User: The target is a bacterial DUF4468 domain-containing protein: MKGIFIVFLCLMGTSAYSYAAPSELVIDSKVKPKSYERYIRAVHKEIPASKNIKLTRFAIIEGMLNTKGIAWVFEGDGDGYILARFDYRGDTNVMRIEYDDKFVQLKYHAALGDYICENNLDDICYKNSRGYYNYIKNLRNSIKRELAKG

The starting minibinder is: PPPSPEGLSVDEAAETFVEWLVESFDSLSAEELAEVLSAYARVMKERGRDALIEFFDSVLVLIFPAATHLGVKFDPEKLRAVMARARERELDS

Folding the sequences together gives this model.
Amino acid sequence: MKGIFIVFLCLMGTSAYSYAAPSELVIDSKVKPKSYERYIRAVHKEIPASKNIKLTRFAIIEGMLNTKGIAWVFEGDGDGYILARFDYRGDTNVMRIEYDDKFVQLKYHAALGDYICENNLDDICYKNSRGYYNYIKNLRNSIKRELAKG
Amino acid sequence: PPPSPEGLSVDEAAETFVEWLVESFDSLSAEELAEVLSAYARVMKERGRDALIEFFDSVLVLIFPAATHLGVKFDPEKLRAVMARARERELDS
């Protein structure tokens, strides 16, 4: 009885302090492969967003629909994030798109096949694959265009 | 024709529109679909800009499960045209 009570209190306290939110992109120069820093930024660098968080959320979802080539599918959401799925030739990439009243930021969430991240550090993906980043960059650019509409 | 969205919450109006859209998407033009979407959007817009934004958000969010779970195939370019026309008319003007 007492042990169960103590464990329950610890879990409740821990849960109250964890959030998914945009944060300043930090690229660790020691993580391999190094050669793709500009591609990492082209995907993971935070994007200035509307102070109206509902407009920002709508811009993300329209951006997913309007991505050049293959649209990204809504996979789910939670407080301050949307999961966007991209399927191509049997391989799957899921990005977590985090947002608040200041920024939008694309984070690595999950993948199958060729899109599995080589090194994932705090959901920043380091991968020796130009194509991986280019598909996600298309999503990022679409979201930027929707945000610019206001 | 879909039922009037009057008296519906934002989420109920979006659900009602998407249910109608599933049945009507292939038989109507992008302009005809956009006119119905705009009519729904105008009712939401009377409640404020945030309600209008939430309505458009809810419509798009509901379209993805309909495509996946019901096997309904929404041509992406037609869907983009429908959304763009209604958004331009009701939100961006």

Expert: All structures and binding effects here are computed rather than measured, and may be mistaken.

User: Binder R49, in helix 3, only grazes target L55 and G150. What does R49→F do?

Expert: It is predicted to impair binding, and the variant has no reliable placement on the target. The arginine's faint contacts don't explain this. The starting design remains the template, the best design so far.

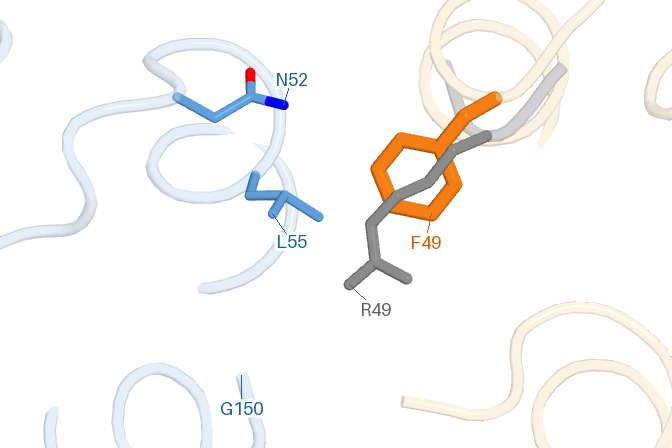
R49→F near target N52, L55 and G150, with the old side chain gray, the new one orange and target residues blue. These views use one predicted model apiece and draw its polar contacts as dashes; the description keeps to bonds found in a majority of the models.

User: Binder R87, in helix 4, packs against target F58, E62 and K149 and forms salt bridges with E62 and E146, though K149 shares its charge. What about R87→E?

Expert: The predicted effect is negative, with no dependable pose. Glutamate could pair with K149, but it would face two acidic residues, probably trading two salt bridges for repulsion.

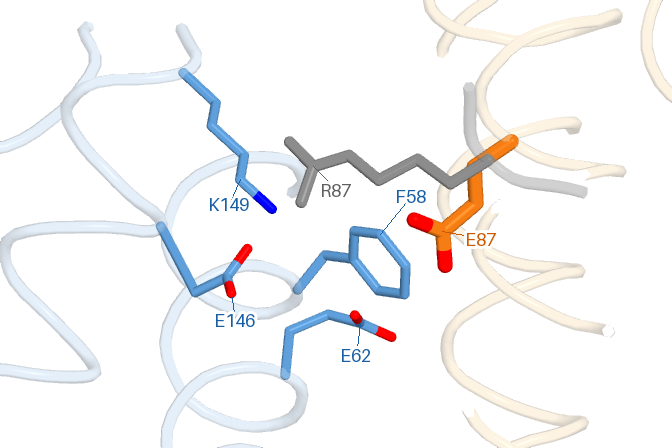
R87→E with target F58, E62, E146 and K149.

User: Binder F64 rests on target V73 and F74, while binder R80 packs against target L65 and hydrogen-bonds to its backbone. What if F64→I and R80→L come together?

Expert: The pair is computed to be strongly unfavorable, leaving the binder's position uncertain. Isoleucine offers less surface than the ring, and leucine's side chain cannot hydrogen-bond. Either loss could be responsible.

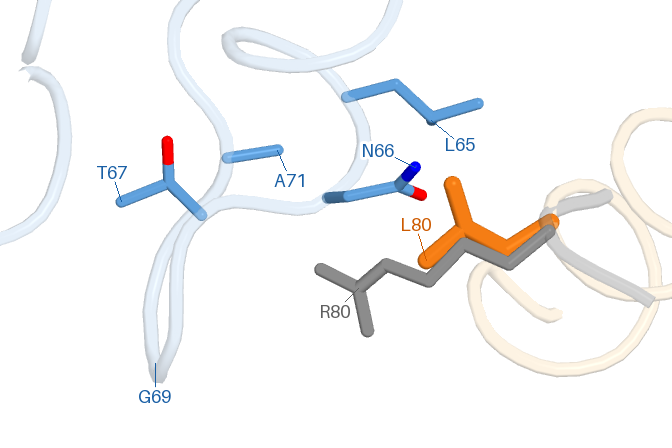
R80→L, overlaid on the template's pose, near target L65, N66 and T67.

User: Back at binder R49, with its light touch on target L55 and G150, how does R49→Y fare?

Expert: This variant is much less likely to bind, by the model, and finds no convincing pose. Both aromatics fare poorly here, perhaps because a rigid ring suits the position less than a flexible, charged chain.

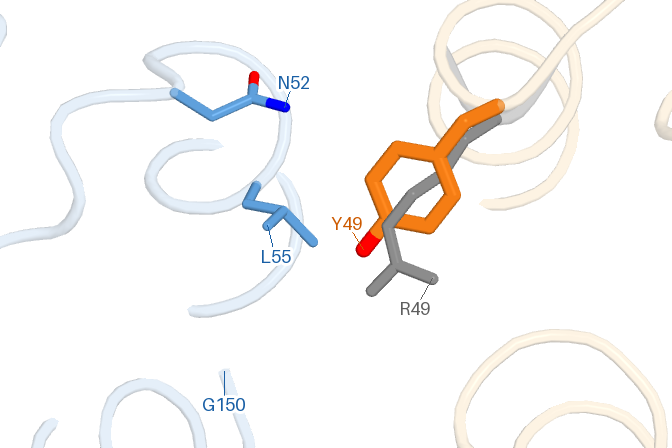
R49→Y, overlaid on the template's pose, near target N52, L55 and G150.

User: Binder V61 touches target F74, and binder F64 touches V73 and F74. What happens with V61→E and F64→N?

Expert: The modelled interaction gets much weaker, and no clear arrangement emerges. Both substitutions bring polar groups to a hydrophobic patch, where shedding water is probably costly, though their effects can't be separated.

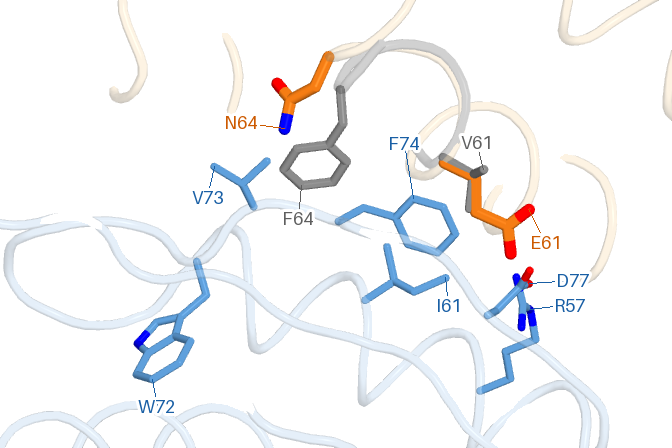
V61→E and F64→N, overlaid on the template's pose, near target I61, V73 and F74.

User: What about R87→Y, at the binder arginine that bridges to target E62 and E146 and lies against F58 and K149?

Expert: It is predicted to impair binding severely, with the pose left in doubt. A ring might pack against F58, but tyrosine, like glutamate, lacks the positive charge that the two acidic residues appear to favor.

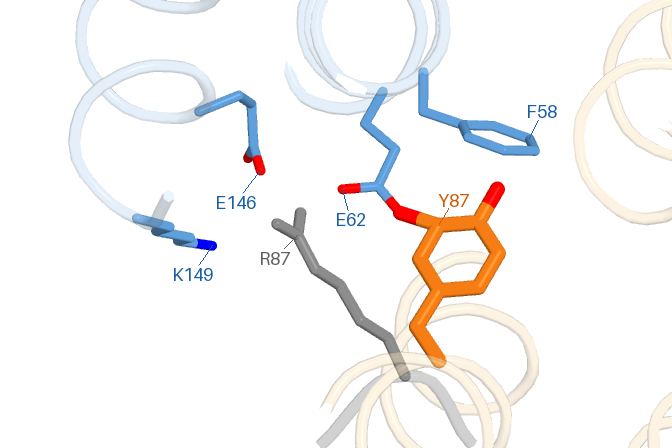
R87→Y with target F58, E62, E146 and K149.

User: Binder E54 packs and forms a salt bridge with target K54, and binder L60 sits against target F58, I61 and E62. How do E54→L and L60→F turn out?

Expert: The predicted effect is strongly negative, without a trustworthy pose. Leucine gives up the charge pair, and phenylalanine may crowd the neighboring target helix. Neither can be singled out.

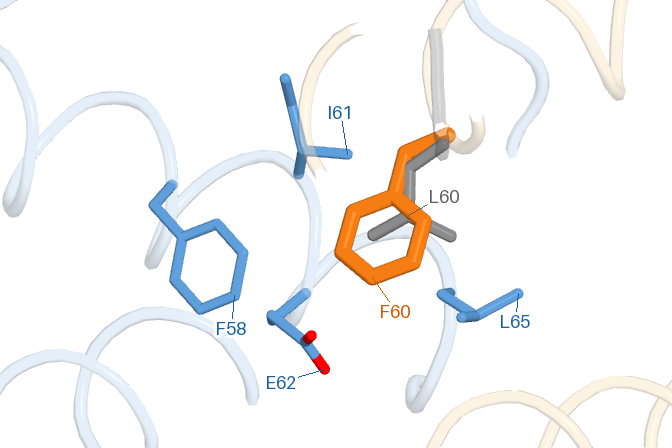
L60→F with target F58, I61, E62 and L65.

User: Binder I53 packs against target K54 and L55, and binder R49 brushes L55 and G150. What do R49→N and I53→F do?

Expert: Together they are computed to be unfavorable. The asparagine makes no lasting contact, and the new ring lies against target K54 and F58. Binder F64 reaches target L65, and binder R80 gains a salt bridge with E146 while nearing the like-charged K149. However, binder D50 loses target N52 and K54, and binder E54 loses its packing on K54. Those losses may outweigh the gains.

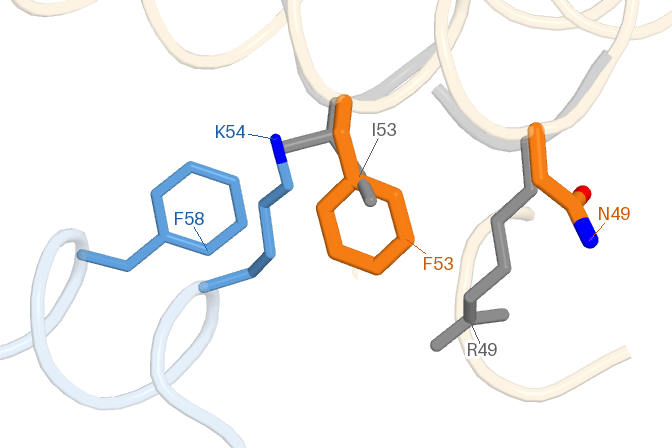
I53→F and R49→N, with the old binder overlaid on the new pose, near target K54 and F58.

User: Binder S58, in helix 3, has no steady contact with the target. And S58→A?

Expert: It is predicted to improve binding, and this variant becomes the template. Alanine makes no steady contact either, so the benefit may be indirect: it favors a helix more than serine does and could stabilize this binding helix.

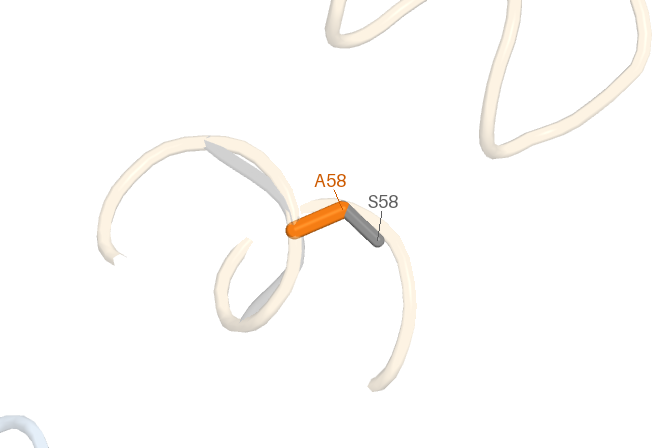
S58→A, with the old binder overlaid on the new pose and no target residue close enough to draw.

User: Binder V61 packs against target F74. What comes of V61→I?

Expert: The modelled interaction gets far weaker. Isoleucine touches target I61 as well as F74, but binder R80 loses a hydrogen bond that the template makes to the backbone of target T67. The extra methyl group may disturb the fit, although the contacts hardly explain so large an effect.

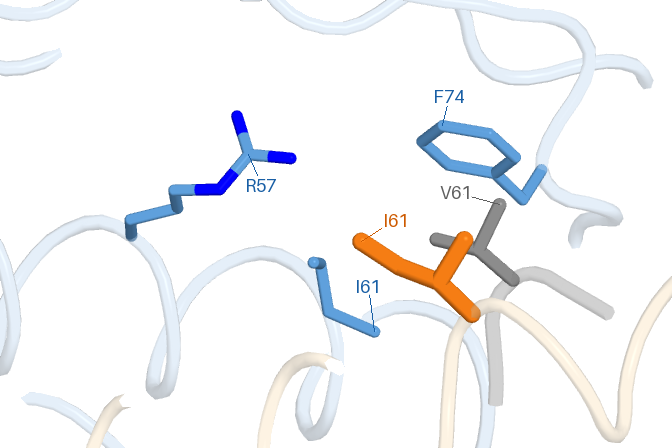
V61→I with target R57, I61 and F74.

User: Binder L62 has no regular target contact, and binder M83 just skims target L65. What about L62→W with M83→L?

Expert: The variant is far less likely to bind, by the model, and its placement is unreliable. Little direct contact is at stake, so a bulky tryptophan or a branched leucine may instead upset the binder's own packing.

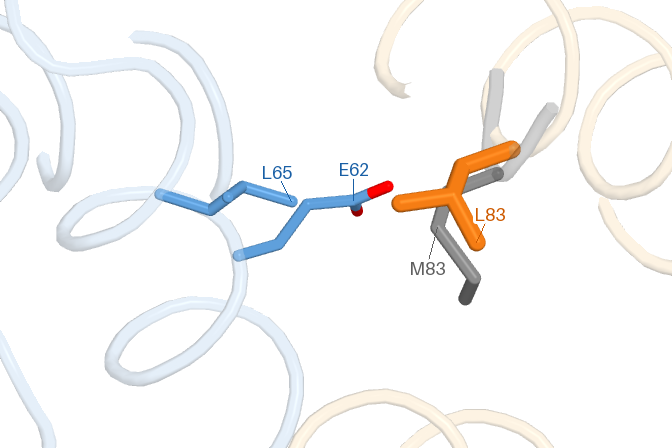
M83→L near target E62 and L65.

User: Binder F64 lies on target V73 and F74, while binder A66 has no stable contact. How do F64→D and A66→Y fare?

Expert: They are computed to be highly unfavorable, with no credible pose. A charged aspartate on that hydrophobic patch is a plausible cause, but the tyrosine may contribute too.

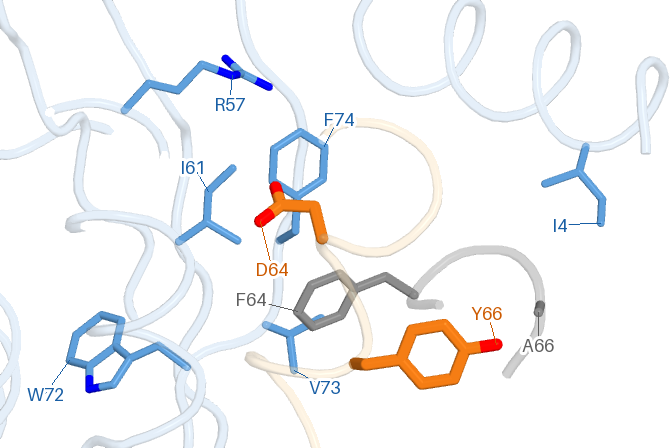
F64→D and A66→Y, overlaid on the template's pose, near target I61, V73 and F74.

User: Binder P1 and D75 are loop residues without steady target contacts. What do P1→G and D75→P do?

Expert: The predicted effect is positive, and both substitutions join S58→A in the template. Neither new residue engages the target. Proline might stiffen the loop leading into helix 4, but the contacts give no explanation, and the credit can't be divided.

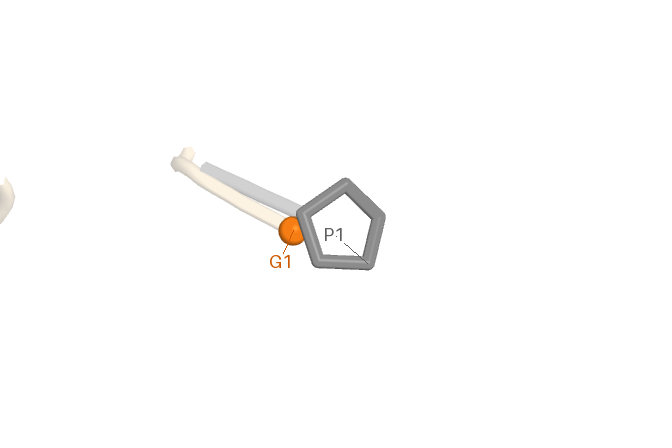
P1→G, with no target residue close enough to draw.

User: Binder D50 hydrogen-bonds to target N52 and packs against K54. What happens with D50→A?

Expert: It is predicted to impair binding greatly, and the binder has no well-defined position. Alanine removes both the hydrogen bond and a negative charge near the lysine, suggesting that D50 anchors this end of the interface.

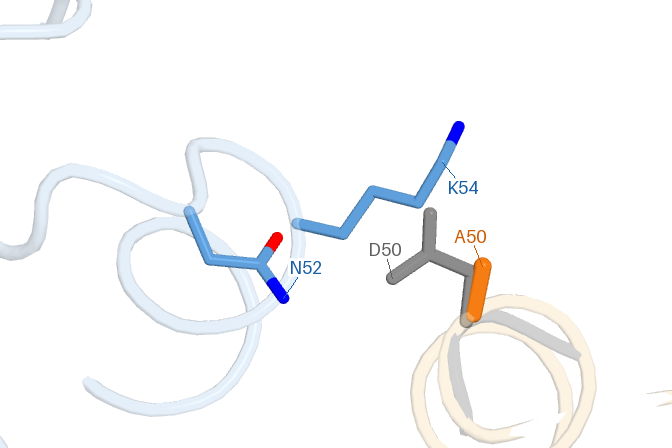
D50→A, overlaid on the template's pose, near target N52 and K54.

User: Binder P65, in helix 3, makes no consistent target contact. What about P65→L?

Expert: The modelled interaction gets much stronger, making this the new template. The leucine packs against target L9 and F74. Binder F64 adds target I61 and M64, and binder E19 reaches target K2, although binder R87 loses its contact with F58. Leucine probably extends the hydrophobic interface, and it may also regularize the helix by restoring the backbone NH that proline lacks.

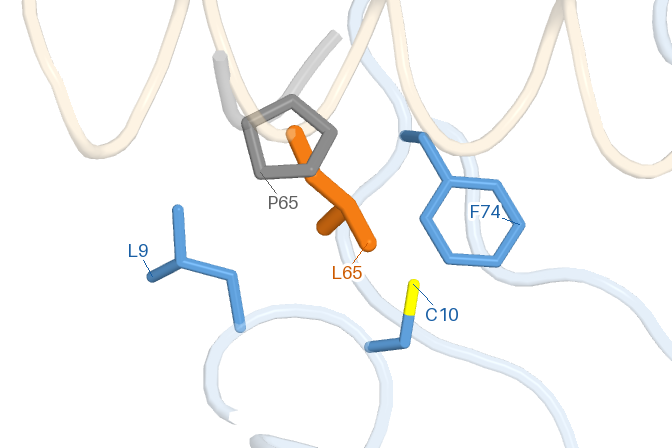
P65→L, with the old binder overlaid on the new pose, near target L9, C10 and F74.

User: Binder F64 now touches target I61, M64, L65, V73 and F74. Binder R80 hydrogen-bonds to the backbone of target L65 and T67 and packs against L65, N66 and the like-charged K68. What do F64→L and R80→L do?

Expert: The combination is computed to be very unfavorable. The leucine at 64 keeps all the ring's partners except V73, while the one at 80 packs against target E62 and N66 without the hydrogen bonds. The pose shifts: binder L60, I63 and T68 pick up target F58, L65 and V73, respectively, but binder D50 loses N52 and K54, and binder I53 loses L55. The new packing apparently cannot make up for the lost anchors, though neither substitution is isolated.

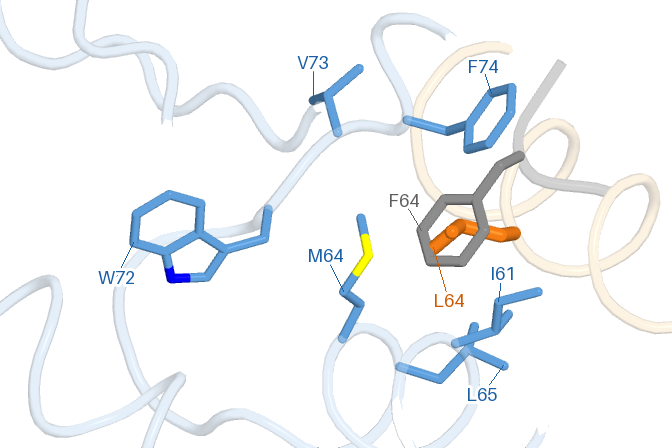
F64→L with target I61, M64, L65, V73 and F74.

User: Which design is best overall, and what does this target want?

Expert: The best carries P1→G, S58→A, P65→L and D75→P. It has a confidently modelled interface and is predicted to bind far better than the starting design. Its sequence is: GPPSPEGLSVDEAAETFVEWLVESFDSLSAEELAEVLSAYARVMKERGRDALIEFFDAVLVLIFLAATHLGVKFPPEKLRAVMARARERELDS

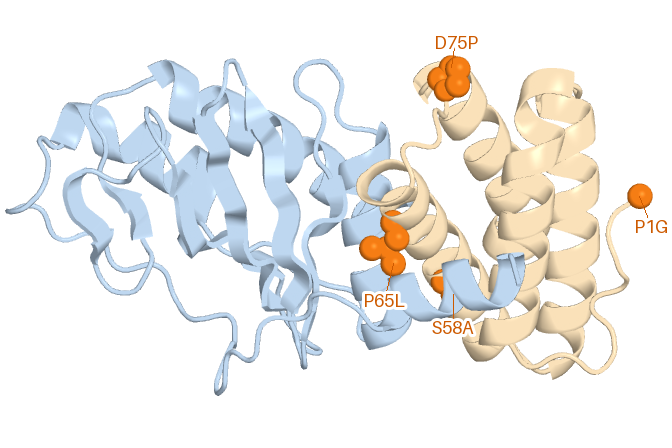
The final complex, with the target pale blue, the binder pale orange and the side chains that differ from the start as orange spheres.

The predictions favor a hydrophobic face on helix 3. Binder L60, V61, F64 and L65 together cover target I61, M64, L65, V73, F74 and L9, while binder I53 and F56 meet target L55 and F58. Leucine at 65 and valine at 61 each beat the one alternative compared. Phenylalanine seems worth keeping at 64, though it is only ever replaced alongside another substitution.

Around that face, the model prefers matched polar partners: binder D50 for target N52, binder E54 and D57 for target K54 and R57, binder R80 for the backbone of target L65 and T67, and binder R87 for target E62 and E146. Alanine at 58 appears to help indirectly.

The predictions argue against aromatics at binder position 49, extra bulk at 61, polar groups on the hydrophobic patch, and giving up D50 or the positive charge at 87.